# Designing a minibinder against staphylococcal SsaA2

The target is the peptidase C51 domain of staphylococcal secretory antigen SsaA2 from Staphylococcus aureus.

Target sequence: MAPSSNGRSISSGYTSGRNLYTSGQCTYYVFDRVGGKIGSTWGNASNWANAAARAGYTVNNTPKAGAIMQTTQGAYGHVAYVESVNSNGSVRVSEMNYGYGPGVVTSRTISASQAAGYNFIH

Starting binder sequence: DDSEFERYADLFEEFLKELGEAEPLKDIVEELRRRAREGGFEGFKKAFLEEFNSEFYRVFLRFAREKLRQ

Computed backbone of the complex, before any changes:
């Protein structure tokens, strides 16, 4: 059966709860950045796309401001918060522990072609 | 100890209520309770890991231990 029910979204998902992700990690940052509108139960970042889909969130390859960018690359995967999408399709993200150590928040711009290779949780 | 198996399912439901996630996960809680009745603690643990992951399992166990100490 194709997905047919209107599921959850970051704007109307779970209510805020405790941030149970490990302090200093990308998951901790993104949970806080989205105001706790996602599950505290999703485990490592590599599992977030699957966990989000099981919880009824939309997961696709289309970036949107406020969405979560997710990849399974690396030992535990990685997640970032989409700050904006430019008119040329490039994506500005913010993230924690991306090359600068635990707890360090940085930003970067990802080309439209690179963004097409990532998952985006809405 | 199998005598604690339903207590863990009750604690898990309580944990989810504190997280605001009990309603969307209510069917999973019912399945964990069933598996605990059928297989005790090992039934609970196996079902938990099938539905979630080991990182969240360790987080839940920390919560459960703290609650049982109170």
């Amino acid at each position: 059966m194709a997905p047919s029910s209107n599921g959850r979204s970051i704007s109307s998902g779970y209510t805020s709860g405790r941030n149970l992700y490990t302090s200093g990690q990308c998951t901790y940052y993104v949970f806080d950045r989205v105001g706790g509108k996602i599950g505290s139960t999703w485990g490592n970042a590599s599992n977030w796309a699957n966990a989000a889909a099981r919880a009824g969130y939309t997961v696709n390859n289309t970036p949107k401001a406020g969405a979560i960018m997710q990849t399974t690359q690396g030992a535990y995967g990685h997640v970032a918060y989409v700050e904006s999408v430019n008119s040329n399709g490039s994506v500005r993200v913010s993230e924690m522990n991306y090359g600068y150590g635990p707890g360090v928040v940085t930003s970067r711009t990802i080309s439209a072609s690179q963004a097409a290779g990532y998952n985006f949780i809405h | 100890d199998d005598s604690e198996f339903e207590r863990y399912a009750d604690l898990f439901e309580e944990f989810l209520k504190e997280l605001g996630e009990a309603e969307p996960l209510k069917d999973i809680v019912e399945e964990l309770r069933r598996r605990a009745r059928e297989g005790g603690f090992e039934g609970f643990k196996k079902a938990f890991l099938e539905e979630f992951n080991s990182e969240f399992y360790r987080v839940f166990l920390r919560f459960a231990r703290e609650k049982l100490r109170q």

Every structure and outcome here is a computed prediction, and none is a measurement.

## Helix 4, the loop before it and helices 1 to 3

What does F52D/E55K/V59I do to the starting binder? It puts an acid in the loop before helix 4, then reverses a charge and enlarges a valine in that helix. The starting binder has no reliable placement on the target, so its contacts are unknown. Predicted binding is weaker. The variant also lacks a reliable placement, leaving no contacts to explain the loss.

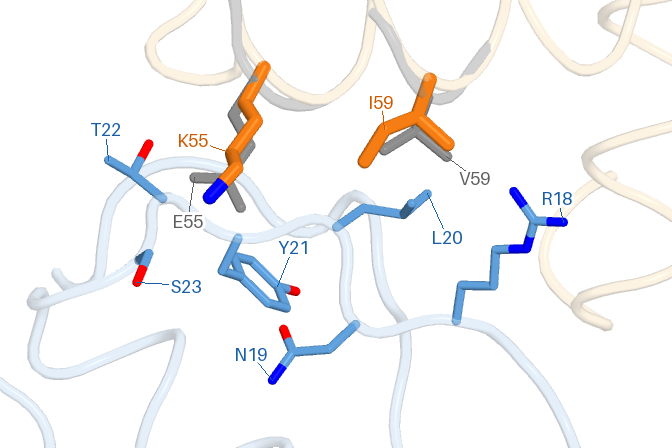
E55K/V59I near target R18, N19, L20 and T22, with the old binder overlaid on the new pose, old side chains gray, new ones orange and target residues blue. The close-ups each come from a single predicted structure, whose polar contacts are dashed; some don't hold up in repeat predictions, and the text doesn't count them.

How does N53V fare alone? A polar loop residue with no known partner becomes branched and hydrophobic. The variant comes out behind the start in the prediction. Its placement is uncertain, though valine may suit the loop's backbone less well than asparagine.

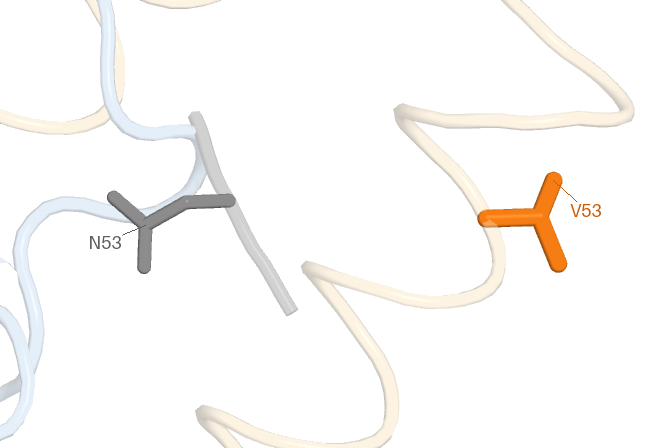
N53V, with the old binder overlaid on the new pose and no target residue near enough to draw.

What about L19Y/P24D/N53Q/F56S? This adds a ring to helix 1 and an acid to helix 2, lengthens the loop amide and removes a ring from helix 4, all where contacts are unknown. The set is predicted to impair binding. No trustworthy pose emerges to show why.

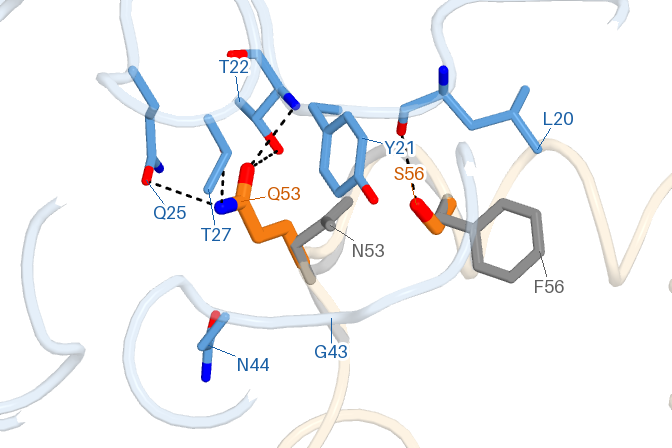
N53Q/F56S near target L20, Y21, T22, G43 and N44, with the old binder overlaid on the new pose.

Does E51N/F56L/Y57F make a difference? Helix 3 loses a charge, while helix 4 trades a ring for leucine and drops a hydroxyl, again with no known contacts at stake. Predicted binding is about the same. The placement stays unresolved, and the start remains the working design.

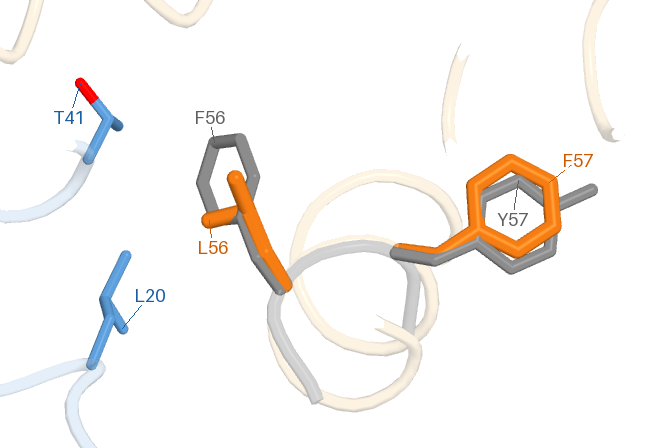
F56L/Y57F near target L20 and T41, with the old binder overlaid on the new pose.

What follows from L19Y/G20H/L25M/E51Q? The replacements fall in helix 1, the following loop, helix 2 and helix 3, where the old residues have no assignable partners. The modelled interaction gets weaker. Losing a flexible glycine could strain the loop, but without a dependable pose the cause stays open.

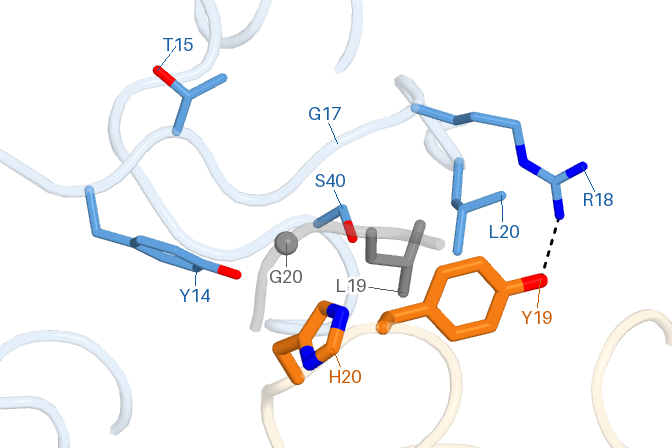
L19Y/G20H near target Y14, T15, G17, R18, L20 and S40.

How does P24A/N53S/F56L/V59I compare with the start? It removes a proline from helix 2, shortens the loop residue and reshapes two hydrophobic side chains in helix 4, none with known contacts. Predicted binding is stronger, and this becomes the working design.

The binder now has a definite pose. Its A24 rests against target R8, L56 lies on target T41 and I59 grazes target L20, while S53 has no lasting partner. Alanine may favor the helix and leucine may fit against threonine's methyl group, but no single replacement can be credited.

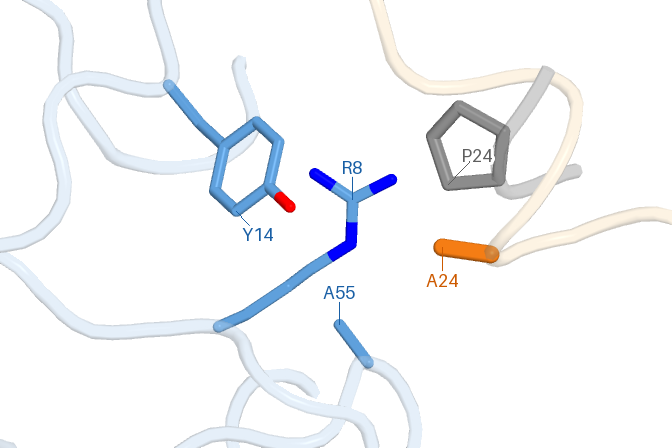
P24A near target R8, Y14 and A55.

## The side formed by helices 1 and 2

What does F15M do to this working design? Binder F15, in helix 1, only brushes target R18 and L20. The replacement is predicted to destabilize the complex. The definite pose is lost, which suggests that the ring matters beyond its faint contacts, perhaps by supporting the binder's own fold.

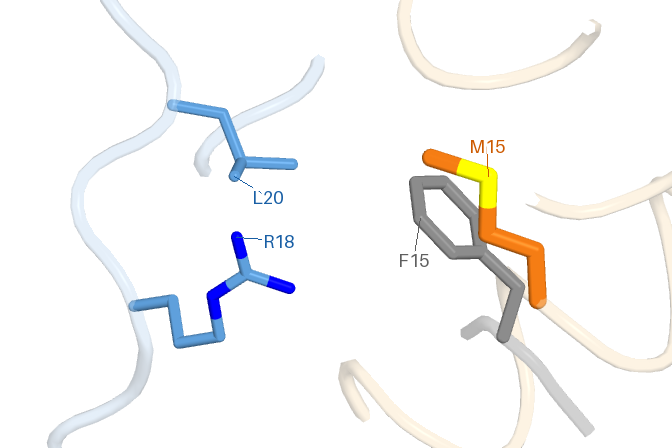
F15M near target R18 and L20.

And the charge reversal E23K? Binder E23, in helix 2, makes glancing contact with target R8. The variant comes out behind in the prediction and cannot be placed reliably. Repulsion between the new lysine and that arginine is a plausible reason.

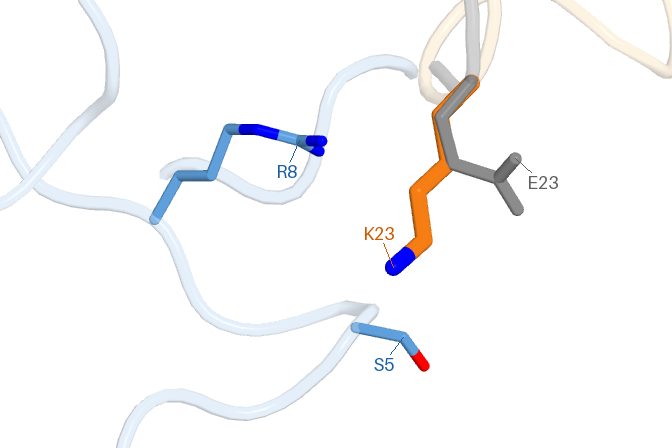
E23K near target S5 and R8.

What happens next door with A24W? The small methyl group of binder A24 sits against target R8. With tryptophan there, the modelled interaction gets weaker. No clear pose remains, possibly because the large indole does not fit where alanine allows a close approach.

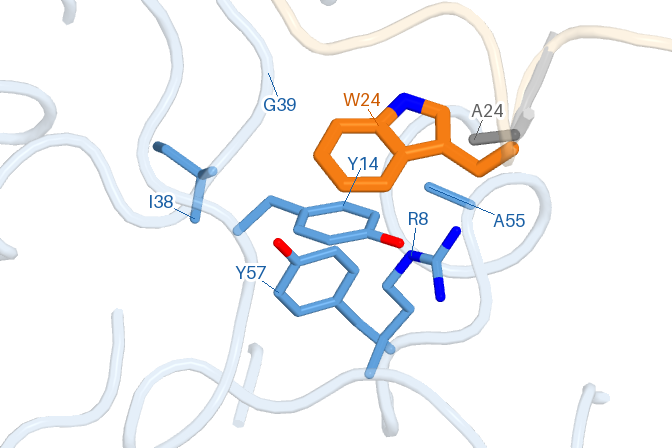
A24W near target R8, Y14, I38, G39, A55 and Y57.

How does L19M/I28W/F63Q turn out? Binder L19, in helix 1, leans on target L20 and hydrogen-bonds through its backbone to target S16 and G17. In helix 2, I28 lies against target R54, while F63 in helix 4 has no consistent target partner. Predicted binding is far weaker, and the pose becomes uncertain. Crowding at position 28 or lost internal packing at 63 could contribute, but the trial does not separate the three replacements.

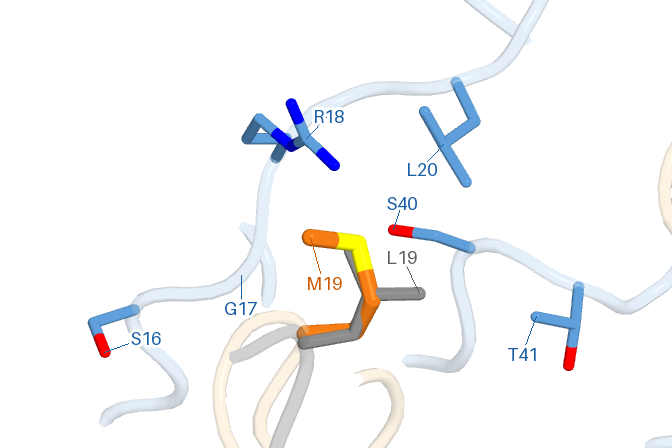
L19M near target S16, G17, R18, L20, S40 and T41.

## Around target L20, T41 and N44

What does E55K do by itself? Binder E55, in helix 4, hydrogen-bonds to target T22. The replacement is predicted to improve binding and joins the working design.

K55 hydrogen-bonds to the backbone of target N19 and lies along target L20. Lysine probably suits this spot because it pairs a hydrogen-bond donor with a long hydrocarbon stem. The pose also shifts: binder L16 and L25 gain contact with target T41, and A24 with target A51, while L19 leaves target S16, G17 and L20. The gain may therefore reflect the whole rearrangement. E55K also appears in the losing first trial, so a set's result need not hold for each member.

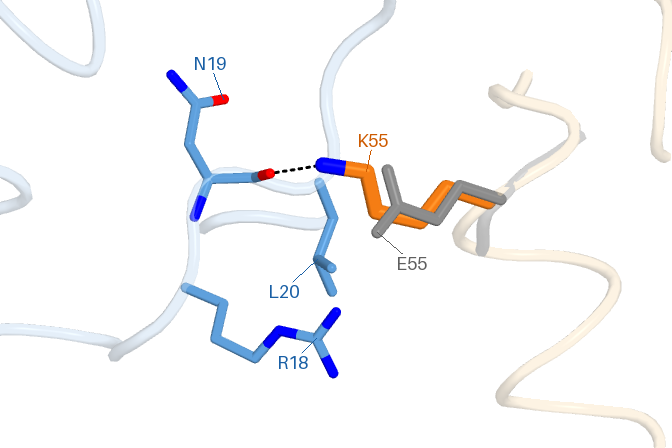
E55K near target R18, N19 and L20, with the old binder overlaid on the new pose.

What comes of L25W/L56A/I59E? Binder L25, in helix 2, nestles against target T41 and W42. In helix 4, L56 also meets target T41, and I59 skims target R18 and L20. The set is predicted to destabilize the complex greatly, and no dependable pose survives. Enlarging one leucine and trimming the other may spoil the fit around T41, though the new charge at 59 could also contribute.

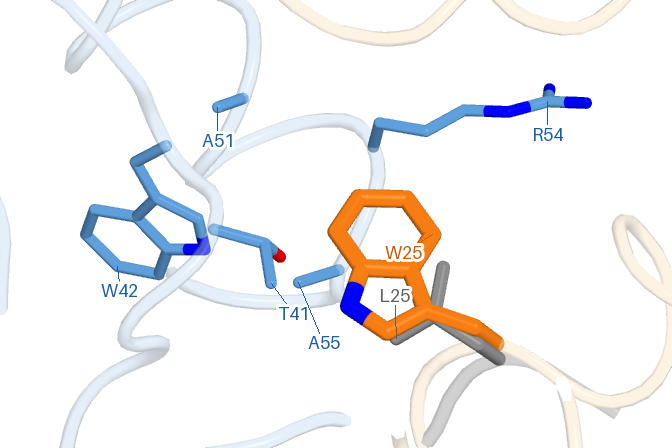
L25W near target T41, W42, A51, R54 and A55, with the old binder overlaid on the new pose.

Where does L25M/K26R/Y57F lead? Binder L25 contacts target T41 and W42, neighboring K26 just reaches target R54, and Y57 in helix 4 has no regular target contact. The variant comes out slightly ahead in the prediction and becomes the working design.

M25 keeps both partners, R26 lies against target R54 despite their shared positive charge, and F57 still has no lasting contact. Flexible methionine may adapt where rigid tryptophan cannot, and arginine packing may offset some repulsion, but the small gain cannot be assigned to one replacement.

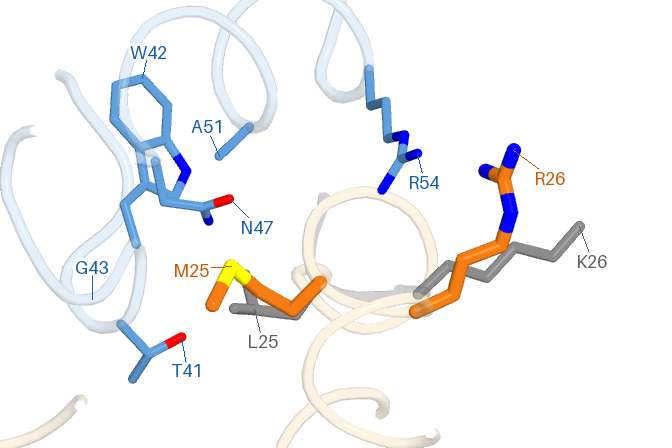
L25M/K26R near target T41, W42, G43, N47, A51 and R54.

What is the effect of F5Y/E51H/F52H/K55E? Binder F5, in helix 1, has no persistent target contact. E51, in helix 3, rests on target G43 and N44, hydrogen-bonding to N44's backbone and side chain. Loop residue F52 covers target G43, and K55 engages target N19 and L20. The modelled interaction gets much weaker.

H51 keeps only the backbone-to-backbone bond with target N44, H52 meets target T41 instead, and Y5 remains uninvolved. E55 trades lysine's contacts for a salt bridge with target R18. Binder E23 gains a salt bridge with target R54, and D27 a hydrogen bond with target N50. These additions apparently fail to repay the losses around target N19, L20, G43 and N44, although each replacement's share is unknown.

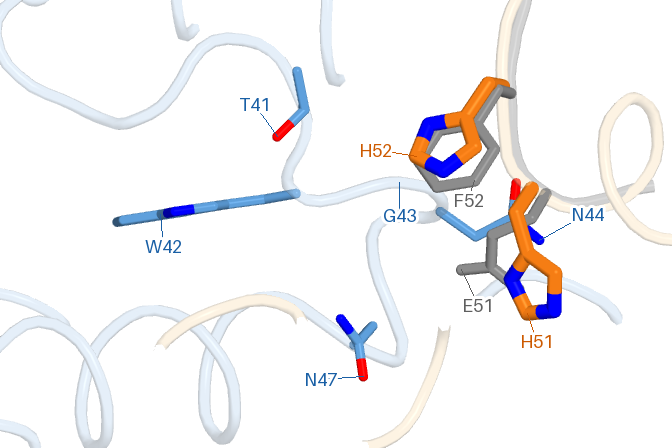
E51H/F52H near target T41, W42, G43, N44 and N47.

## The whole interface

The best design carries P24A/L25M/K26R/N53S/E55K/F56L/Y57F/V59I. Its predicted binding is far stronger than the start's, with moderate confidence in the modelled interface.

Final binder sequence: DDSEFERYADLFEEFLKELGEAEAMRDIVEELRRRAREGGFEGFKKAFLEEFSSKLFRIFLRFAREKLRQ

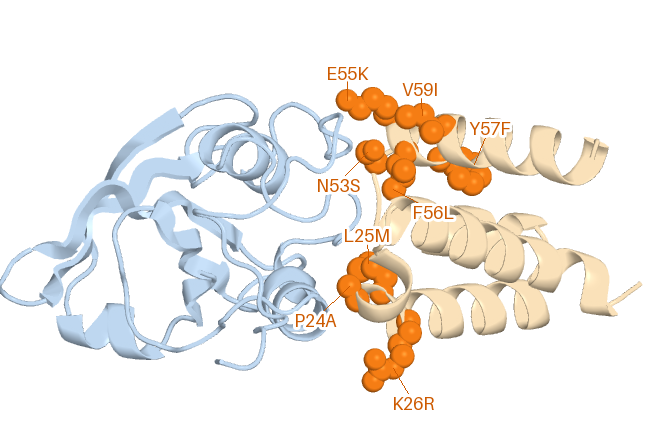
The final complex, with the target pale blue, the binder pale orange and side chains that differ from the start as orange spheres.

What does this target want from a binder? The predictions favor medium-sized hydrophobic side chains around target T41, supplied by binder L16, M25 and L56, with M25 also reaching target W42. Binder E21 adds hydrogen bonds to target S40 and T41. A small A24 meets target A51, I28 meets target N47, and acidic D27 pairs with target R54 beside binder R26.

They also favor hydrogen bonds to the target's loop backbones. Binder E51 engages target N44, helped by E50's backbone, while aromatic F52 covers target G43. Small, polar S53 bonds to the backbone of target L20, and K55 to that of target N19. Only this lysine has a predicted benefit isolated by a single winning replacement, and L16, E21, D27 and E50 are never varied.

The predictions disfavor methionine at binder position 15, lysine at 23, tryptophan at 24 and valine at 53, each tried alone on an earlier design. With less certainty, since they come in sets, they disfavor tryptophan at 25 or 28, very small residues at 56, histidine at 51 and polar replacements for F52. Extra salt bridges do not appear to substitute for close packing and backbone hydrogen bonds.